The target is a peptidylprolyl isomerase.

Target sequence: MSEVIEGNVKIDRLSPGDGANFPKVGDLVTIHYTGTLENGQKFDSSLDRGSPFQCTIGVGHVIKGWDAAIPKLSVGEKARITIPGAYAYGERGFPGLIPPMATLIFDVELLKIN

Starting minibinder: SPKEIAEKLIESNIKMFILMLGGAENAKTGEIKIEQAIKQFKNQLDKKLPELSEEEKKKIENKLRKKLKKMKDEYIEELEKERAQ

Modelled complex:
Amino acid sequence: MSEVIEGNVKIDRLSPGDGANFPKVGDLVTIHYTGTLENGQKFDSSLDRGSPFQCTIGVGHVIKGWDAAIPKLSVGEKARITIPGAYAYGERGFPGLIPPMATLIFDVELLKIN
Amino acid sequence: SPKEIAEKLIESNIKMFILMLGGAENAKTGEIKIEQAIKQFKNQLDKKLPELSEEEKKKIENKLRKKLKKMKDEYIEELEKERAQ
Repeated sequence: MSEVIEGNVKIDRLSPGDGANFPKVGDLVTIHYTGTLENGQKFDSSLDRGSPFQCTIGVGHVIKGWDAAIPKLSVGEKARITIPGAYAYGERGFPGLIPPMATLIFDVELLKIN
Repeated sequence: SPKEIAEKLIESNIKMFILMLGGAENAKTGEIKIEQAIKQFKNQLDKKLPELSEEEKKKIENKLRKKLKKMKDEYIEELEKERAQ
């Protein structure tokens, strides 16, 4: 069953985490992700770089859908996050890569907090 | 080859920066994100191309920085046009 949160962002939990350690606003998170468009086209993946991505969560350093969803995951959790365009790149999109109002789908694994 | 590895890392980090740029609200925030992306890129260079000199790594880093700055400037310009309507 999909869990729907702020901004109509959807979380489908694929593999449980520790159920205890959740990111708080301002935490540094370490994440592997693969991002696809609704048509299945991959636009980015940290796995292809062989290096996880790090960001400060909850403070507007990444798209709004990440800030909404990542704090809901516990360490070790794998989830699919479906982010409507309003919480991604909006009507502007990102020319050449992300269409206007595109819904983005991220398969993520929360590896580490701080 | 080292050149091919460097080019692939640059291309991948351009895509990563798009994720980071989606949260940028102004030119100052965008510059901070460039610095964060470059920091992660330097770590990748050190791991994947340890044989390169510091001068060679800095040249590759500056190539990415130039691309990220162009991306940030274009993104912020479009955002400001939307706000001005």

All structures and binding effects here are computed, not measured.

The first substitution, I18V in binder helix 1, appears neutral for predicted binding. Valine is one carbon shorter but still lies against target Y89, F94 and L97, and its backbone keeps the hydrogen bond to Y89. The starting design remains the reference, the best design so far, on which each variant is built and judged.

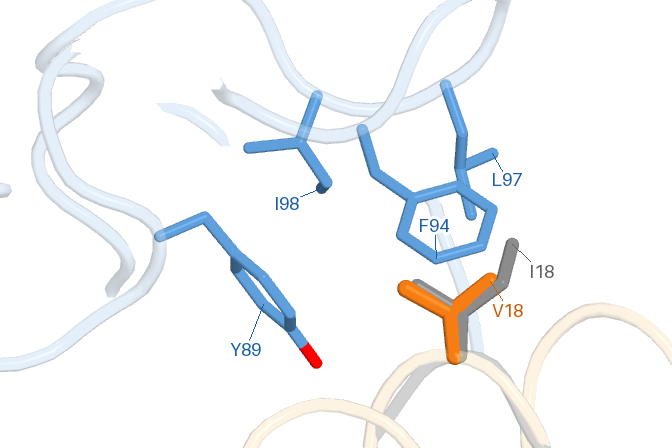
I18V, with the old side chain in gray, the new one in orange and target Y89, F94, L97 and I98 in blue. Here and below, any dashes link polar atoms that lie close in one sampled model; some don't hold up in repeat predictions, and the text doesn't count them.

N13Y, also in helix 1, is expected to raise affinity. Asparagine only grazes target R49, whereas tyrosine rests against it, plausibly because an aromatic ring offers arginine a broad surface. Binder Q44 also gains a hydrogen bond to the target's R49 backbone, while binder K33 loses one to its H61 backbone. This variant becomes the reference.

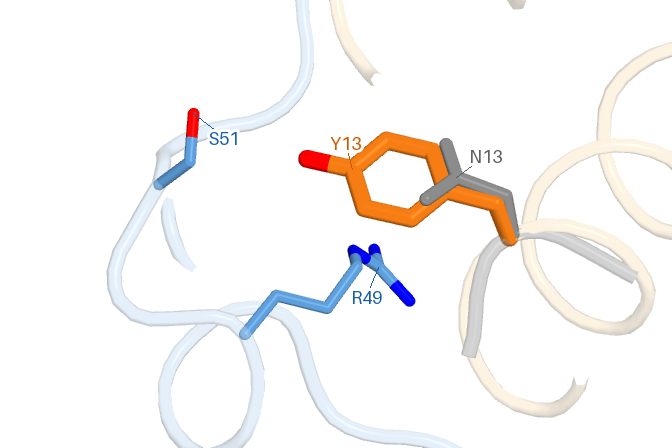
N13Y beside target R49 and S51.

For N43E in helix 2, predicted affinity is essentially unaltered. Neither residue makes lasting contact with the target, so the new charge seems to have no partner there. N43 stays.

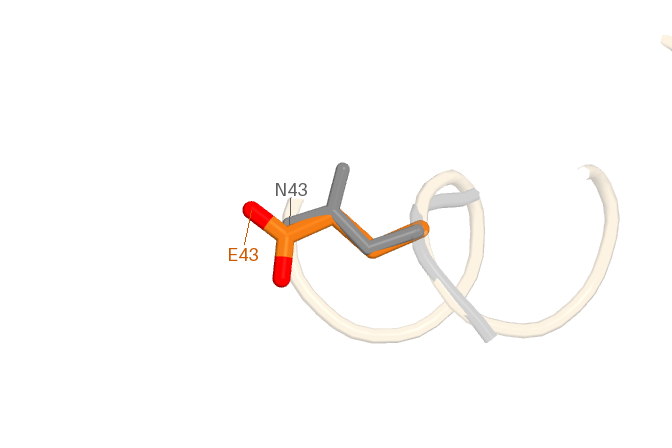
N43E, with no target residue near enough to draw.

In the model, Y13W appears to compromise binding. Tryptophan leans on target R49 as tyrosine does, and binder K33 regains its hydrogen bond to target H61. The bigger ring may fit less comfortably, but the contacts don't explain the drop. Y13 stays.

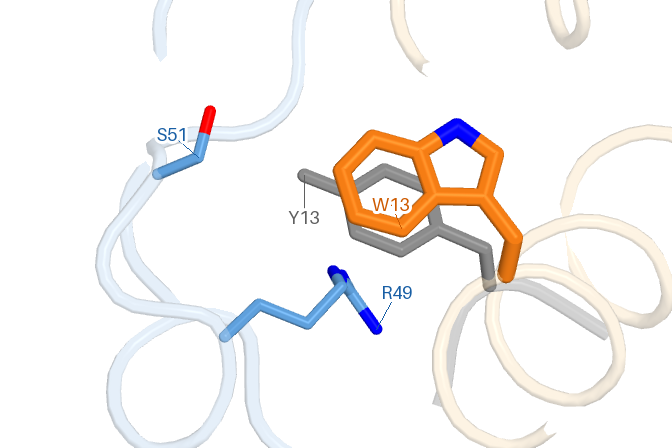
Y13W beside target R49 and S51.

E25M, in the loop after helix 1, is expected to leave affinity intact. It trades a charge for a hydrophobic side chain, but neither engages the target consistently. The reference is unchanged.

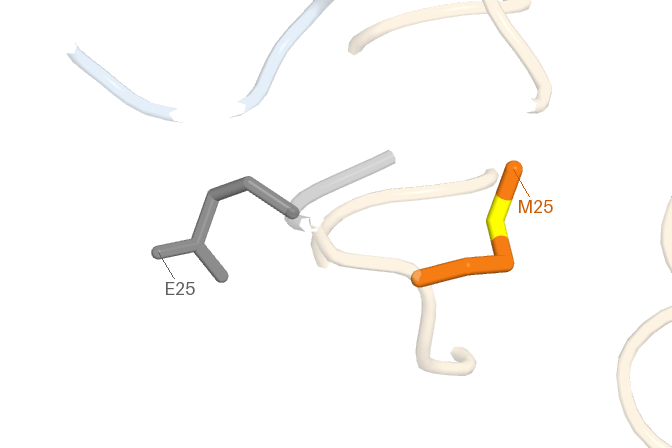
E25M, with the old binder overlaid on the new pose and no target residue in range.

For Q44L in helix 2, predicted affinity falls. Leucine preserves the contact with target S51 but has no amide to hydrogen-bond to the backbone of target R49. That is the likely cost, even though the bond from binder K33 to target H61 returns. The reference keeps Q44.

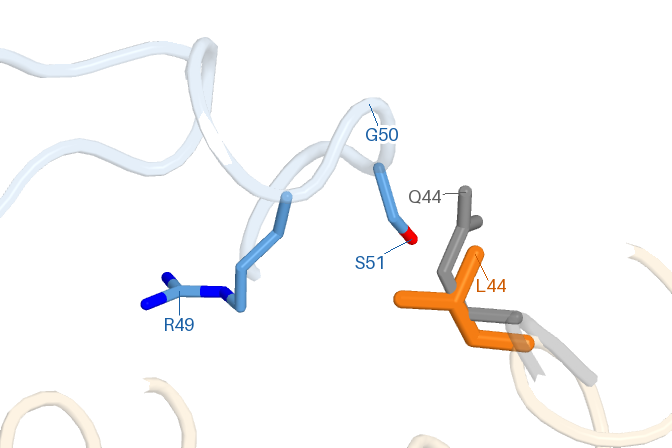
Q44L next to target R49, G50 and S51.

Together, Y13D in helix 1 and N26D in the loop appear to weaken modelled binding. Although its charge is complementary, D13 has no stable contact with target R49, and position 26 is off the interface either way. Binder Q44 also loses touch with target S51, while binder K33 regains its bond to target H61. Losing the ring is the obvious suspect, but the two substitutions aren't tested separately. Neither is kept.

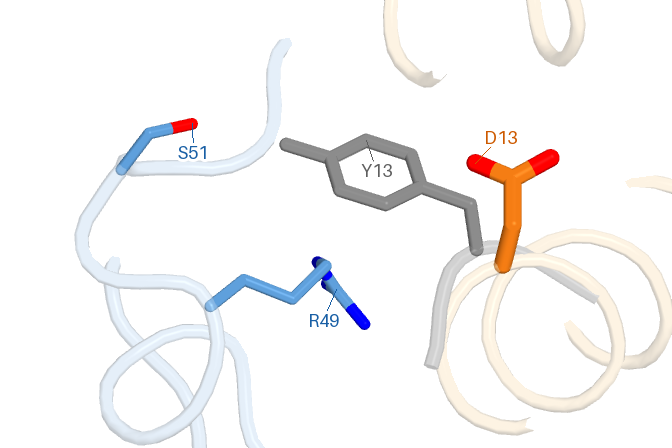
Y13D beside target R49 and S51.

L19M in helix 1 is expected to leave affinity about where it is. Leucine sits in a hydrophobic pocket formed by target Y33, F53, I63 and W66. Methionine keeps the aromatic contacts and exchanges I63 for F106. Its backbone hydrogen bond to target Y89 goes, as does the bond from binder Q44 to target R49, while binder Y75 meets target F94. These changes may roughly cancel, and L19 stays.

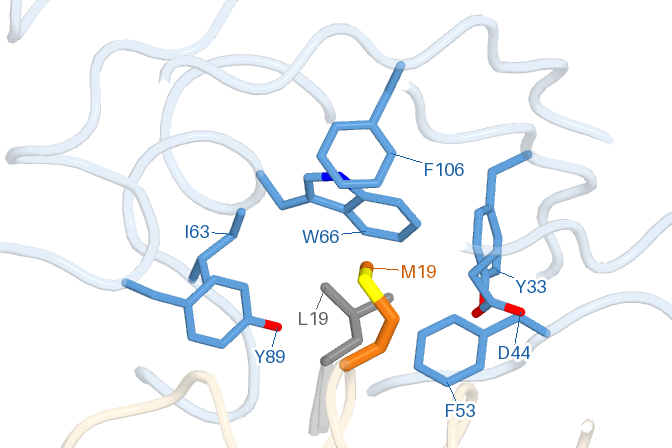
L19M among target Y33, F53, I63, W66, Y89 and F106.

For I18K, predicted affinity drops sharply. Isoleucine lies against target Y89 and F94, but the lysine variant has no reliably modelled pose, so its contacts can't be read. Since valine is tolerated here, the likely trouble is putting a charge against a hydrophobic patch. The variant is discarded.

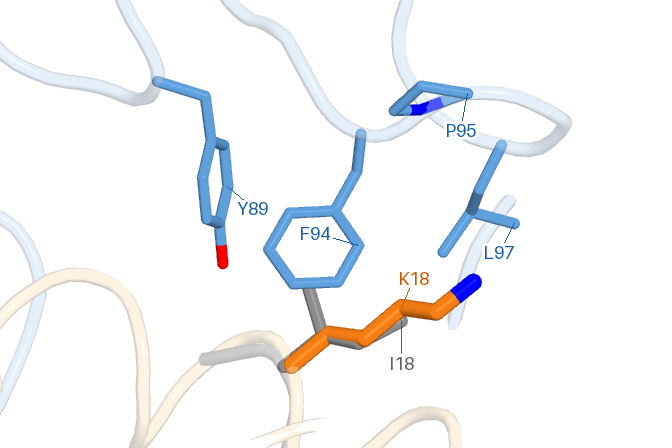
I18K with target Y89, F94, P95 and L97.

In the model, I38V in helix 2 plus M71I in helix 3 appears to boost binding. Position 38 has no persistent target contact before or after. I71 touches target F94 as methionine does, and binder Y75 now joins it. A stiffer, branched side chain may organize the packing around that ring, but neither substitution can be credited alone. Both enter the reference.

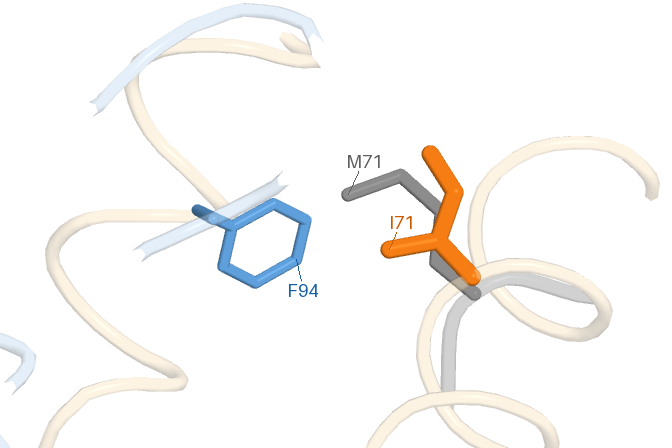
M71I next to target F94.

L19R combined with Q44M is expected to lower affinity severely. In the reference, L19 fills the target's aromatic pocket and Q44 bonds to the backbone of target R49; the variant cannot be placed with confidence. Burying a charge is probably costly, and methionine lacks glutamine's amide, but the share of each is unknown. Neither carries forward.

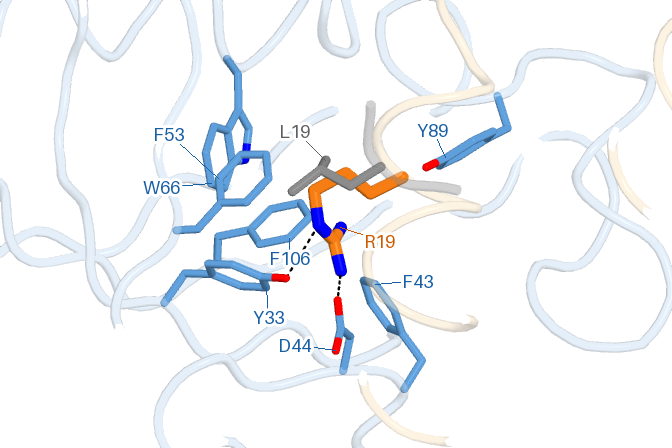
L19R among target Y33, F43, D44, F53, W66, Y89 and F106.

For K15Q in helix 1, predicted affinity is reduced. Lysine contacts target D44 and L97 and hydrogen-bonds to the backbone of target F43. Glutamine retains only the D44 contact, suggesting that reach and a positive charge near the aspartate matter. K15 stays.

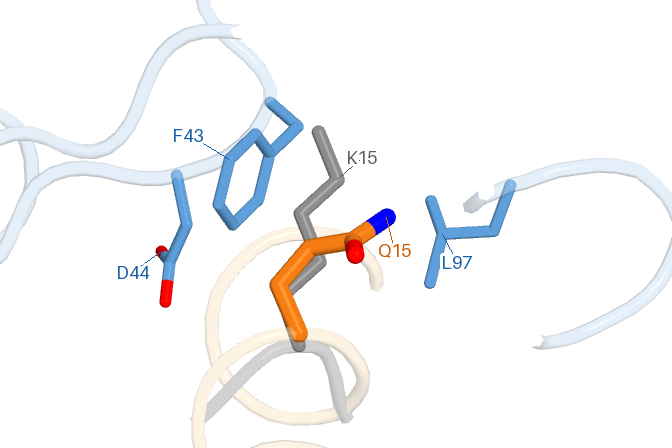
K15Q with target F43, D44 and L97.

K15R appears neutral for modelled binding. Arginine reproduces lysine's contacts with target F43, D44 and L97, which supports the idea that a long, positive hydrogen-bond donor suits this spot. With no clear gain, the reference keeps lysine.

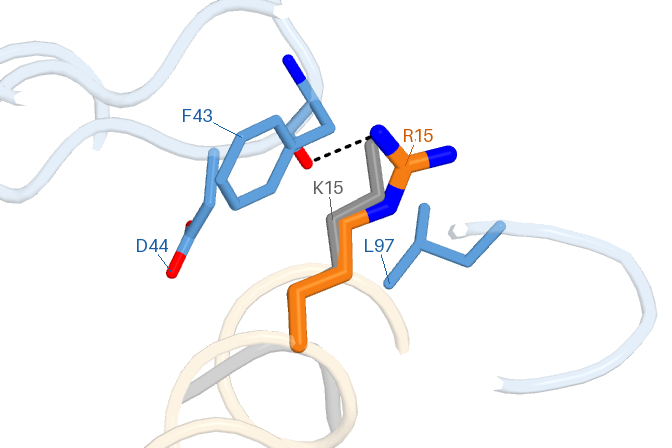
K15R with target F43, D44 and L97.

E25P is expected to leave affinity intact. Proline restricts the backbone, but the binder's loop seems to accept it, and position 25 still has no regular target partner. Binder K33 trades packing against target H61 for a hydrogen bond to its backbone. The substitution is not retained.

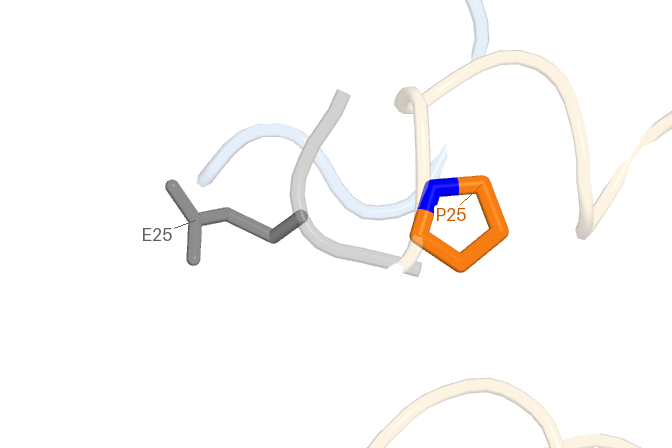
E25P, with the old binder overlaid on the new pose and no target residue close enough to show.

For Q44N, predicted affinity improves. The shorter amide still hydrogen-bonds to the backbone of target R49, and binder K48 now does too. Binder Q40 also settles against target Q54, and binder L79 against target R92. Making the same bond with less reach may let helix 2 sit more snugly. This becomes the reference.

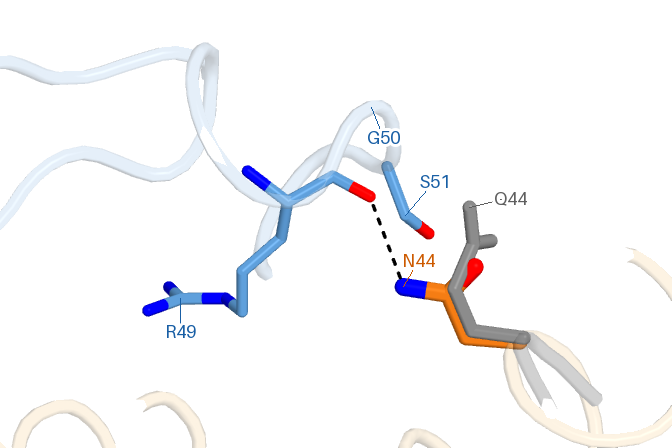
Q44N next to target R49, G50 and S51.

In the model, L19I appears to compromise binding. The backbone hydrogen bonds to target I63 and Y89 survive, as do contacts with Y33, W66 and F106, but the side chain gives up target F53 and I63 for V62. Leucine and methionine both reach F53, so branching nearer the backbone probably suits this pocket less well. L19 stays.

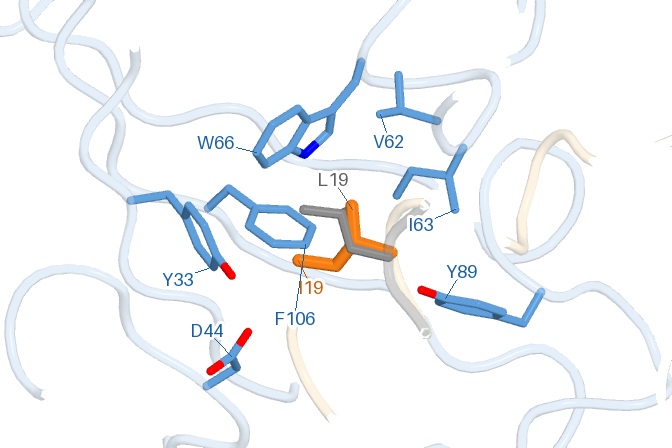
L19I among target Y33, V62, I63, W66, Y89 and F106.

K33V in helix 2 is expected to raise affinity substantially. Valine loses lysine's hydrogen bond to the backbone of target G60 but still rests on target H61. Meanwhile, target R92 gains a hydrogen bond from binder Y75 and packing from binder E82. A compact nonpolar group may be cheaper to hold against this target loop than a flexible, charged one, though the contacts don't fully explain so large a gain. V33 is kept.

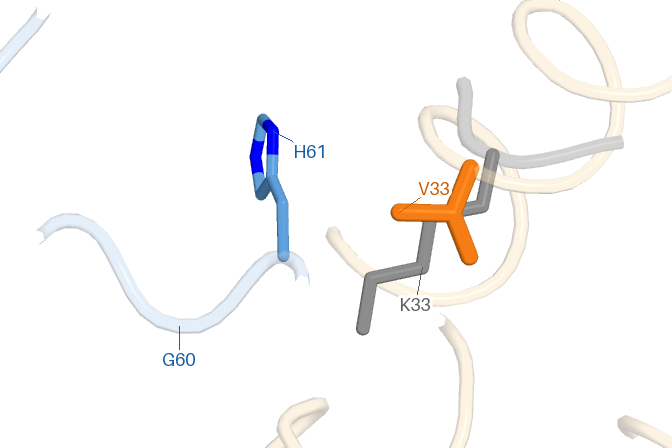
K33V beside target G60 and H61.

The best design overall carries N13Y, K33V, I38V, Q44N and M71I. It has a confidently modelled interface and is predicted to bind far better than the starting design.

Final sequence: SPKEIAEKLIESYIKMFILMLGGAENAKTGEIVIEQAVKQFKNNLDKKLPELSEEEKKKIENKLRKKLKKIKDEYIEELEKERAQ

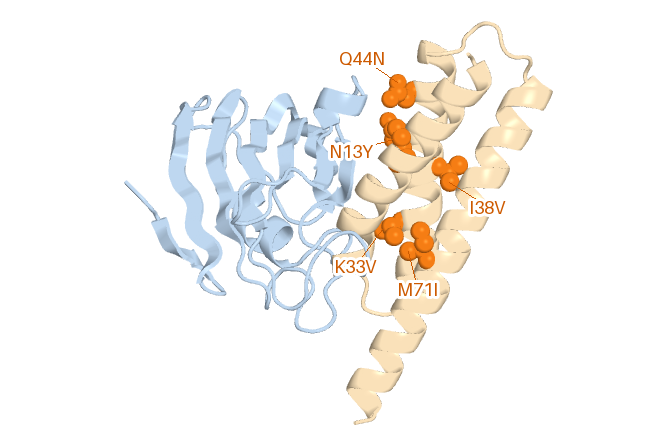
The final complex, with the target in pale blue, the binder in pale orange and side chains that differ from the start as orange spheres.

Against this target, the predictions favor a hydrophobic center on binder helix 1. That means leucine or methionine at 19 for the pocket around target Y33, F53 and W66, and isoleucine or valine at 18 against target Y89 and F94. Alongside, they favor tyrosine at 13 on target R49 and lysine or arginine at 15 near target D44. Binder S12, M16, M20 and L21 also make contact but are never varied.

On helix 2, the preference is for valine at 33 against target H61 and a short amide at 44 for the backbone of target R49. On helix 3, I71 and Y75 cover target F94 while Y75 and E82 hold target R92, though I71 is only tested together with V38.

The predictions argue against a positive charge at 18 and probably 19, isoleucine at 19, glutamine at 15, leucine at 44, and tryptophan or probably aspartate at 13. The substitutions tried at 25 and 43, away from the interface, make little predicted difference.